Target, a bacterial type II toxin-antitoxin system toxin of the RelE/ParE family: MYEIKIKPSALKEFKKLSDDIKGQIRSKVEQLREEPRHSGVSKLTGRNDVYRMRAGIYGVLFQVDDDEHIVRILSVRKRNKAYK

Starting antibody Fv: VH: QVQLLESGGKLVKPGGSLRLSCAASGFTLSINDMIWIRQAPGKGLEWISYIDNNDGEKIYADSLMGRFTISRDNAKNSLYLQMNSLRTEDTAVYYCARHNFDVDFDTDEMTLNAHWGQGTLVTVSS VL: DIVMTQSPLSLPVTPGEPASISCRSSQSLVDSNGRTYLEWYLQKPGQSPQLLIYLASKRDSGVPDRFSGSGSGTDFTLKISRVEAEDAGVYYCMQSYQAPYTFGGGTKVEIK

Predicted starting complex, target first:
Amino acid sequence: MYEIKIKPSALKEFKKLSDDIKGQIRSKVEQLREEPRHSGVSKLTGRNDVYRMRAGIYGVLFQVDDDEHIVRILSVRKRNKAYK
Amino acid sequence: QVQLLESGGKLVKPGGSLRLSCAASGFTLSINDMIWIRQAPGKGLEWISYIDNNDGEKIYADSLMGRFTISRDNAKNSLYLQMNSLRTEDTAVYYCARHNFDVDFDTDEMTLNAHWGQGTLVTVSS
Amino acid sequence: DIVMTQSPLSLPVTPGEPASISCRSSQSLVDSNGRTYLEWYLQKPGQSPQLLIYLASKRDSGVPDRFSGSGSGTDFTLKISRVEAEDAGVYYCMQSYQAPYTFGGGTKVEIK
């Protein structure tokens, strides 16, 4: 299973969210522990092992390191500003 | 095992150029904060450059005066330092290092991954 | 730049005895969340530096518990409770609070 890490700046973003939104994000993050590249995620073009997923109206960017079995959350942003 | 291996250090005349390489194994280099540090013979340590794990933001020590460029190649899991207009005071062992802070999402504990390569010697002399 | 000042410059120690190294920064290394960005490294003869302590007081994985770091703000101390022969080398403090990251001048620990 993968350990979940979060970039300090992304943790700051996450902690400002309502408890309901935090719960939605935590639920989606649990899926990444077993399969970080499941069908509900998409890979960012031009960035190695960087992916995005949705949690309600929020987009979550994350990195995957298979050598160390970690997933690193990079950002948590409302979806129509987060991804290209 | 996390490993960093620098290469490319050699004797170069003043005004010359040299490219150092750093091969990483045991972790994905492109998603870690990476730094170059140097140590002149018999002297202390000097941080010289940084590239971040997100957008690839690059920061340089002012003492370099724009002569060095940090870069990475994700496919080769490698970090580079291009050194131009070399001077005798650039003589040093150059270290590549991982220096990346993370927070555990479950516990909020902050940790540091700091690993150094073996270093490669650059000598700038007539 | 943040200036890091170490003392002593040289520290001869008898095996089994304690050792203490001081580091001072020219400004606070504490962020708005209370984290203190001070690290300690050991460079053994002929080797590259290795991390001992980060965030002023946290031991890196695999570092023996005879090493401890303390301090906050601008004054920091590395202690070795019982020095062993393998602890010989040059100890550096480093701030990672803001770029450029800067190092202390080093403390050479010698086994008598």

The site spanned the target strand carrying Ile4 to Ile6, neighboring helices, and a polar patch around Gln63, Asp65 and Arg72. The starting contacts came from the heavy chain (HC) rather than the light chain (LC): CDR-H3 paired with the strand, while CDR-H1 and CDR-H2 met the polar patch.

Binder residues are marked HC, all others belong to the target, and numbering is sequential along each chain. All structures and outcomes were computed, and none was confirmed by experiment. Each design was compared with the baseline, the best sequence up to that point.

## Design 1: HC Asp104

Introducing HC p.Asp104Pro lowered predicted affinity. The aspartate had formed a salt bridge with Lys5, whereas proline only grazed Glu3, Ile4 and Lys5. Both the lost charge and a more constrained backbone may have contributed.

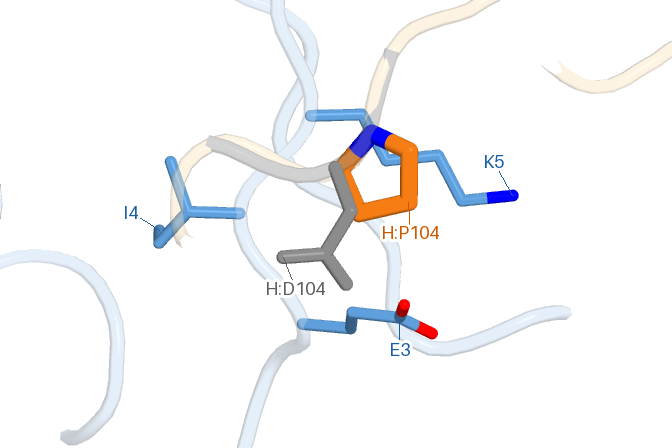
HC p.Asp104Pro beside Glu3, Ile4 and Lys5, with the old side chain gray, the new one orange and target residues blue. Here and below, any dashes link polar atoms that lie close in one sampled model; the text follows the consensus of the predictions, so the two can differ.

## Design 2: HC Asn53 and Phe105

The HC p.Asn53Lys + p.Phe105Asn substitutions sharply reduced predicted affinity. HC Asn53 had made a backbone hydrogen bond with Gln63. HC Phe105 had paired its backbone with Ile4 and nestled among Ile4, Ile6, Phe14, Arg26, Val29 and Ile73. The variant could not be placed reliably. A small polar amide probably suited that largely hydrophobic pocket poorly, but neither substitution was tested alone.

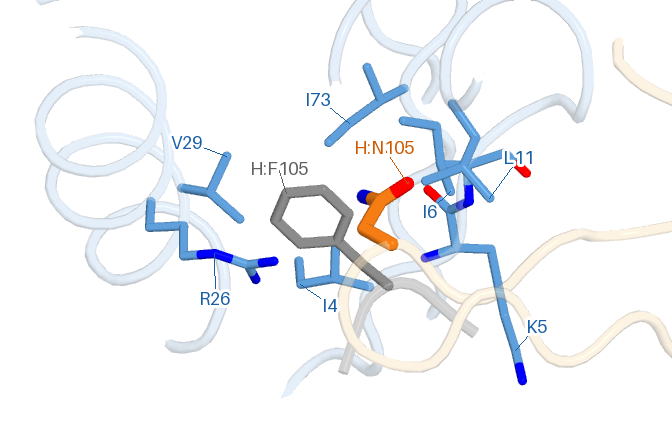
HC p.Phe105Asn, overlaid on the earlier pose, near target Ile4, Ile6, Val29 and Ile73.

## Design 3: HC Arg98 and Phe105

With HC p.Arg98Leu + p.Phe105Tyr in place, the binder was predicted to underperform the baseline. Leucine gave up a salt bridge with Glu68, while tyrosine kept the backbone pairing but packed against only Ile4 and Val29. The pose shifted, exchanging CDR-H1 contacts at Asp65 and Glu68 for contacts with Leu74 and Lys7. The lost bridge, the added hydroxyl or both could have been responsible.

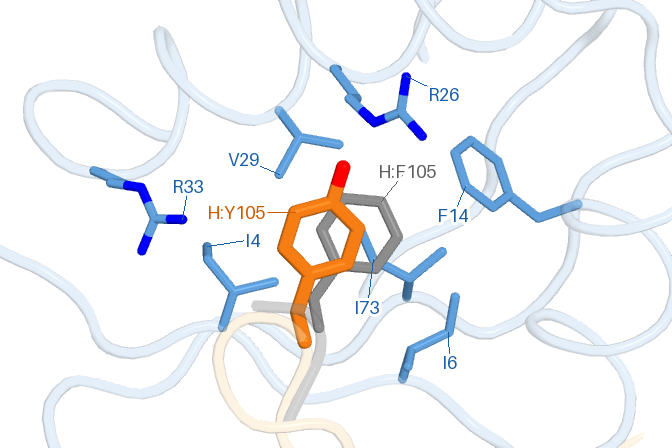
HC p.Phe105Tyr among target Ile4, Ile6, Phe14, Val29 and Ile73.

## Design 4: HC Asp102

Introducing HC p.Asp102Asn lowered computed affinity. Packing against Lys5 survived, but the salt bridge with Arg72 became a hydrogen bond. Because the two side chains are nearly the same shape, the negative charge was probably what mattered.

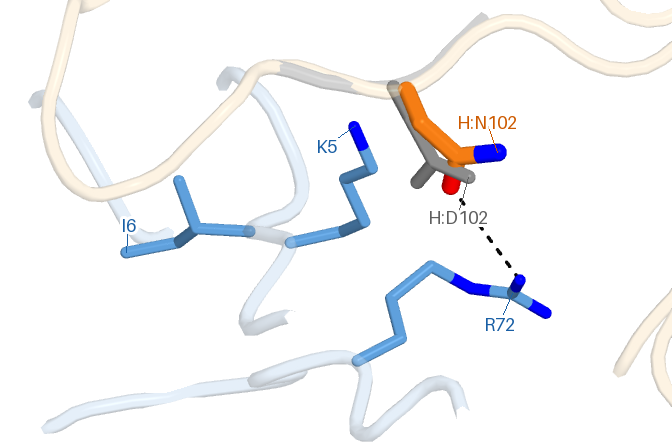
HC p.Asp102Asn beside target Lys5, Ile6 and Arg72.

## Design 5: HC Asp102 and Phe105

The HC p.Asp102Tyr + p.Phe105Pro substitutions reduced modelled affinity. Tyrosine lay against Ile6, Lys7 and Arg72 without a salt bridge. Proline, which has no backbone amide hydrogen, lost the pairing with Ile4 and reached only Ile4 and Ile6. The pose shifted and CDR-H1 changed partners, apparently without making up for these losses.

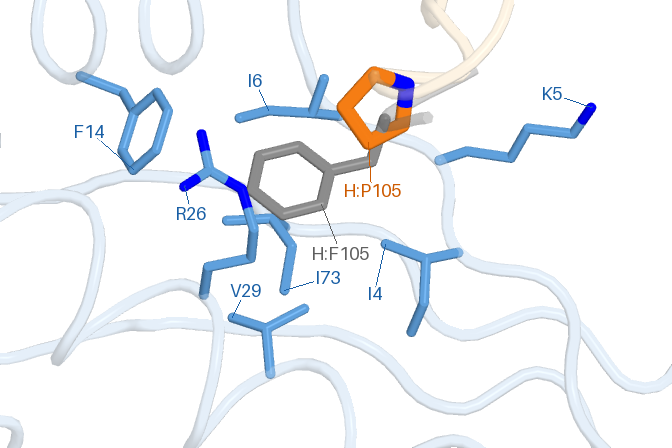
HC p.Phe105Pro among target Ile4, Ile6, Phe14 and Val29.

## Design 6: HC Asp108

With HC p.Asp108Gly in place, the binder roughly matched the baseline in predicted affinity. Glycine dropped the salt bridge with Lys15 and made no lasting contact, suggesting that this bridge contributed little. The substitution was not kept.

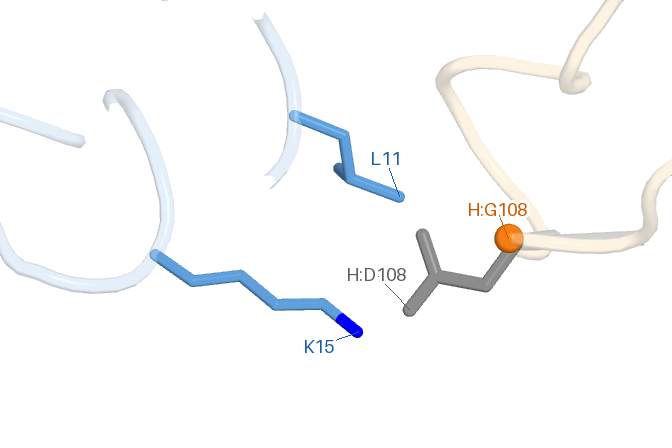
HC p.Asp108Gly near target Leu11 and Lys15.

## Design 7: HC Asn53

Introducing HC p.Asn53Ser lowered predicted affinity. A hydrogen bond to Lys7 replaced the backbone hydrogen bond with Gln63, and HC Thr28 lost a hydrogen bond to Asp65. The shorter side chain may have supported this polar network less well.

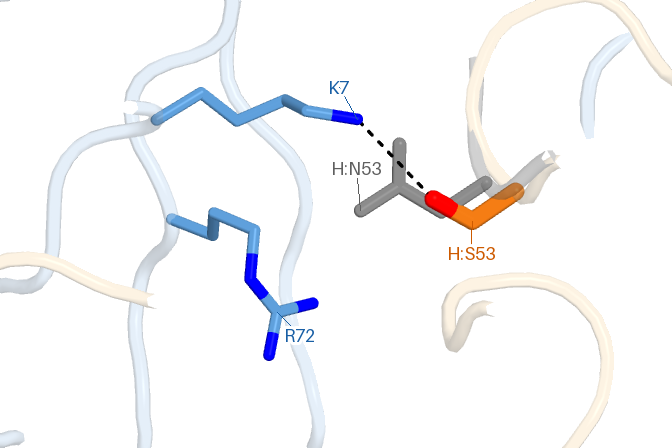
HC p.Asn53Ser near target Lys7 and Arg72.

## Design 8: HC Gly26 and Phe27

The HC p.Gly26Glu + p.Phe27His substitutions enhanced predicted affinity, and both entered the baseline. Glycine had brushed Asp67 and Glu68, and phenylalanine had rested against Glu68, but neither replacement held a steady contact. Elsewhere, CDR-H1 lost contacts with Asp65, HC Asp33 and HC Asp52 gained salt bridges with Lys7, and HC Asn53 gained a backbone hydrogen bond with Arg47. The benefit therefore seemed indirect and could not be assigned to either substitution.

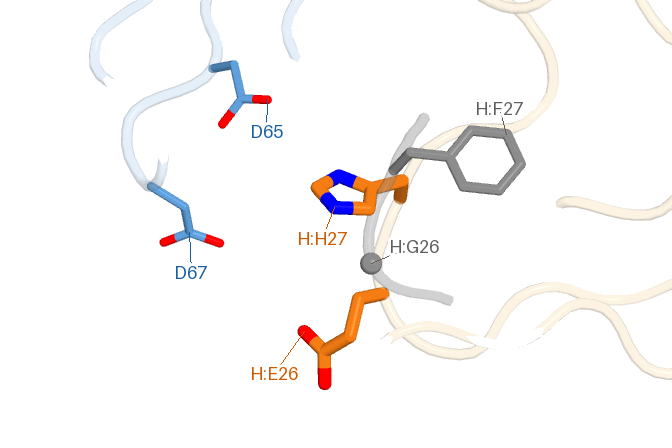
HC p.Gly26Glu + p.Phe27His near target Asp65 and Asp67, with the old binder overlaid on the new pose.

## Design 9: HC Asp106

With HC p.Asp106Phe in place, the binder was predicted to outperform the baseline, and the substitution was kept. A salt bridge with Arg33 gave way to packing against Ile4, Val29, Glu30 and Arg33. The ring probably extended the hydrophobic contact made by HC Phe105. Removing a negative charge near Glu30 may also have helped.

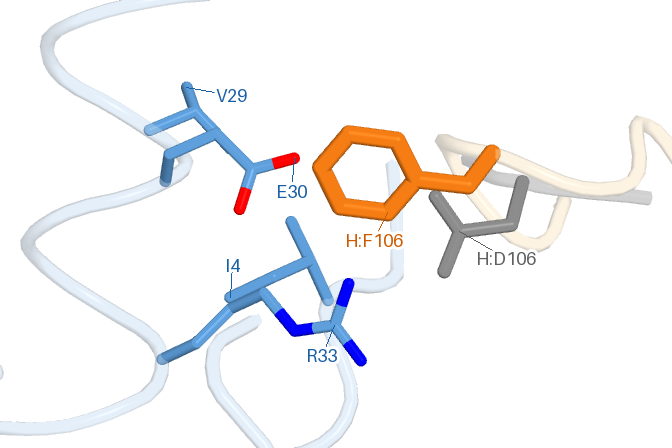
HC p.Asp106Phe beside target Ile4, Val29, Glu30 and Arg33.

## Design 10: HC Asn53 and Val103

Introducing HC p.Asn53Tyr + p.Val103Trp greatly lowered computed affinity. In the baseline, HC Asn53 hydrogen-bonded with Lys7, Gln63 and Arg47, while HC Val103 paired with the Ile6 backbone and fitted against Ile6 and Leu11. No dependable pose emerged for the variant. Crowding by either large ring was a plausible cause.

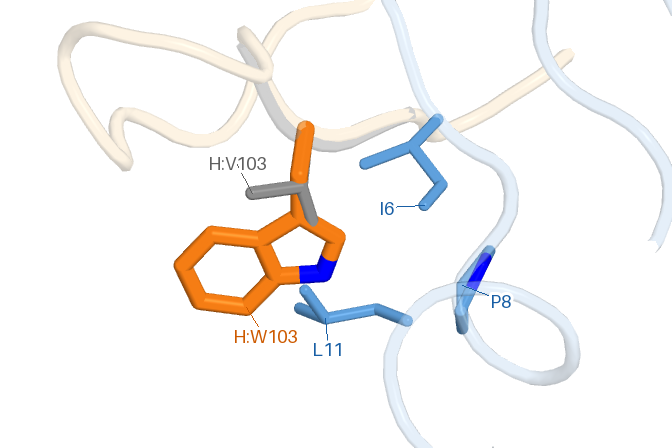
HC p.Val103Trp near target Ile6, Pro8 and Leu11.

## Design 11: HC Ile31

The HC p.Ile31Phe substitution enhanced modelled affinity and was carried forward. Phenylalanine retained the Gln63 contact and the backbone hydrogen bond with Arg72, and also reached Asp49 and Asp65. The salt bridge between HC Arg98 and Glu68 returned. The broad ring appeared to cover this polar surface better than isoleucine had.

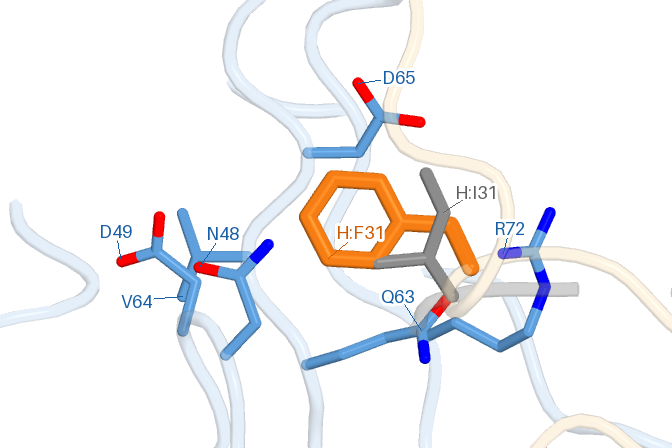
HC p.Ile31Phe among target Asp49, Gln63, Asp65 and Arg72.

## Design 12: HC Thr28

With HC p.Thr28Ala in place, the binder was predicted to roughly match the baseline, which stayed unchanged. Threonine had only skimmed Asn48, so there was probably little to lose. Alanine made no stable contact, though HC Ser30 gained a backbone hydrogen bond with Gln63.

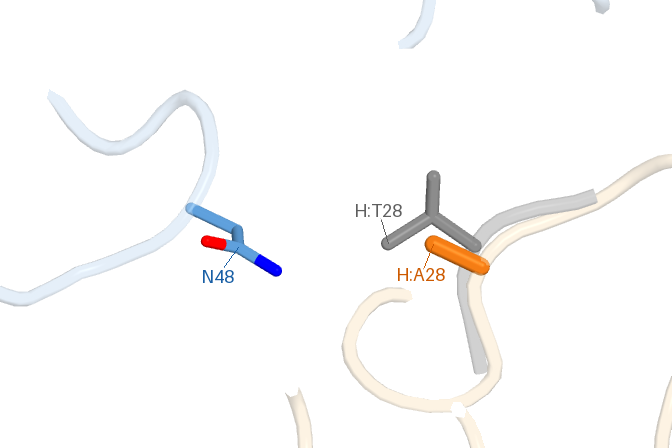
HC p.Thr28Ala near target Asn48.

## Design 13: HC Asn54 and Asn113

Introducing HC p.Asn54Asp + p.Asn113Phe sharply lowered predicted affinity. HC Asn54 had made a backbone hydrogen bond with Arg47 and leaned against Leu74, whereas aspartate scarcely reached Arg47. Phenylalanine added only a glancing contact with Glu68 where asparagine had held none. HC Asp33 also lost its bridge to Lys7, and HC Phe101 its contact with Pro8. Disruption around CDR-H2 was a possible cause, but the substitutions were not separated.

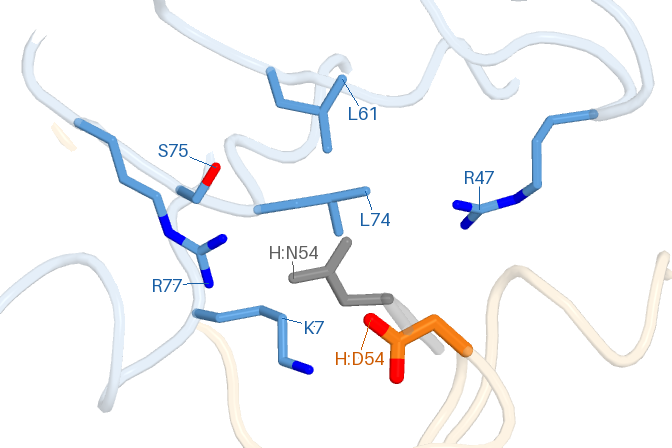
HC p.Asn54Asp near target Lys7, Arg47 and Leu74.

## Design 14: HC His27

The HC p.His27Tyr substitution was about neutral for predicted affinity and was not kept. Histidine rested against Glu68 in this baseline, and tyrosine met it only lightly, suggesting that little depended on this contact.

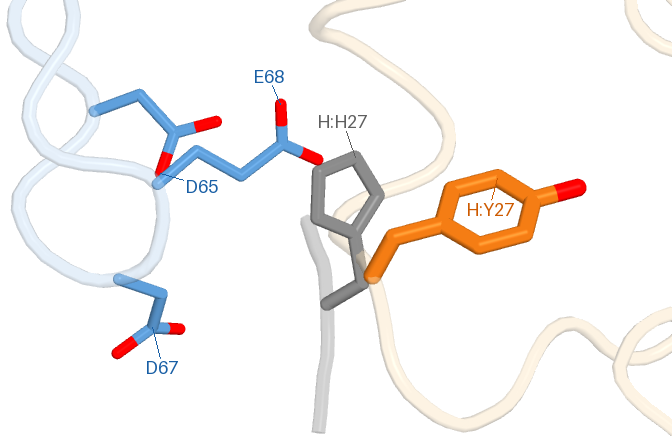
HC p.His27Tyr beside target Asp65, Asp67 and Glu68.

## Design 15: HC Asp55

With HC p.Asp55Ser in place, the binder roughly matched the baseline in computed affinity. A marginal contact with Arg77 disappeared, while HC Thr28 settled against Asn48 and HC Asn54 gained a hydrogen bond to Arg47. The baseline kept its aspartate.

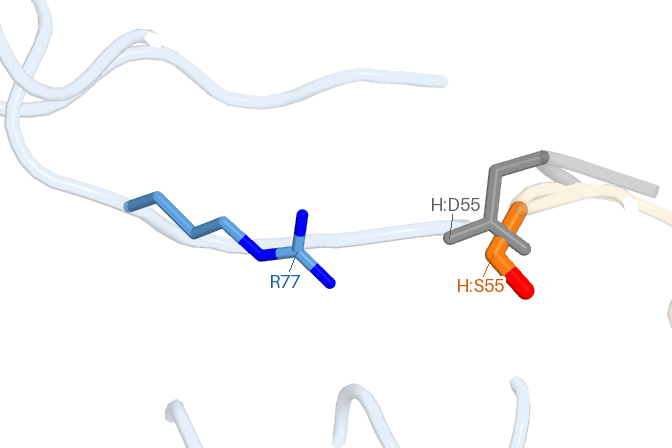
HC p.Asp55Ser near target Arg77.

## Design 16: HC Asp55 again

Introducing HC p.Asp55Thr left predicted affinity about the same, and the baseline stood. Threonine also let go of Arg77. Elsewhere, hydrogen bonds with Gln63 and Arg47 appeared, while the Glu68 salt bridge and the HC Met110 contact with Pro8 were lost. As with serine, the charge here seemed dispensable.

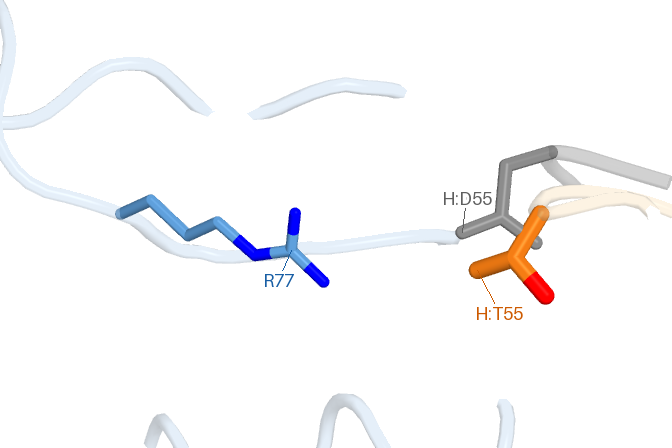
HC p.Asp55Thr near target Arg77.

## Design 17: HC Val103

The HC p.Val103Phe substitution greatly reduced modelled affinity. Backbone pairing with Ile6 persisted, but packing moved from Ile6 and Leu11 to Pro8 and Leu11. Other binder residues gained contacts with Arg72 and Lys5 but lost them with Asp49, Arg47 and Pro8. The ring was probably too large for valine's space and disturbed the wider interface.

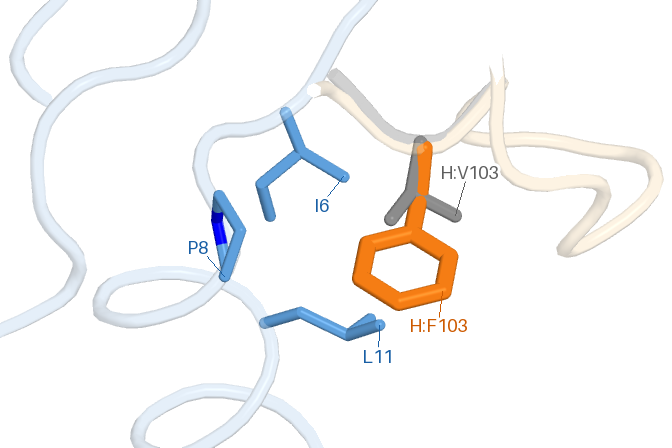
HC p.Val103Phe beside target Ile6, Pro8 and Leu11.

## The best design

The best sequence was design 11, carrying HC p.Gly26Glu + p.Phe27His + p.Ile31Phe + p.Asp106Phe with LC unchanged. It was predicted to bind far better than the start, and its interface was modelled with confidence.

Final Fv: VH: QVQLLESGGKLVKPGGSLRLSCAASEHTLSFNDMIWIRQAPGKGLEWISYIDNNDGEKIYADSLMGRFTISRDNAKNSLYLQMNSLRTEDTAVYYCARHNFDVDFFTDEMTLNAHWGQGTLVTVSS VL: DIVMTQSPLSLPVTPGEPASISCRSSQSLVDSNGRTYLEWYLQKPGQSPQLLIYLASKRDSGVPDRFSGSGSGTDFTLKISRVEAEDAGVYYCMQSYQAPYTFGGGTKVEIK

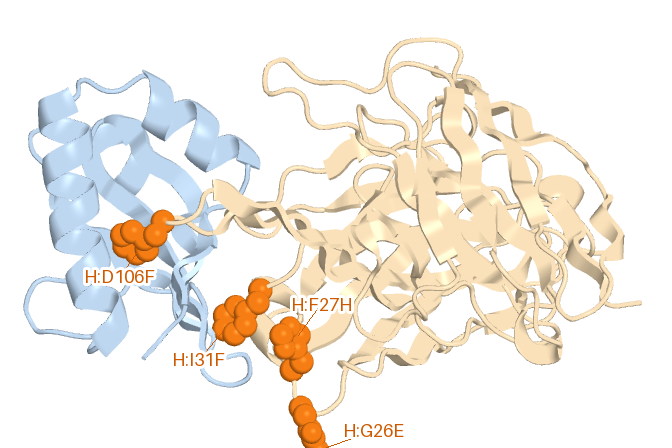
The final complex, with the target pale blue, the binder pale orange and side chains that differ from the start as orange spheres.

## What this target wants

The predictions favored a CDR-H3 that paired its backbone with Ile4 and Ile6, with a compact valine at HC 103 and phenylalanines at HC 105 and HC 106, although HC 105 was never varied alone. They favored acidic side chains at HC 102 and HC 104, facing Arg72 and Lys5. Beyond that loop, they preferred phenylalanine at HC 31 and asparagine at HC 53. The HC Glu26 and HC His27 pair was also favored, possibly through the salt bridges that HC Asp33 and HC Asp52 made with Lys7.

HC 28, HC 55 and HC 108 tolerated the replacements tried, as HC 27 did tyrosine. The predictions argued against aromatic bulk at HC 103, removing the charge at HC 102, proline at HC 104 and serine at HC 53. Replacing HC Asn54, HC Arg98 or HC Phe105 also looked unfavorable, though that evidence came only from paired substitutions.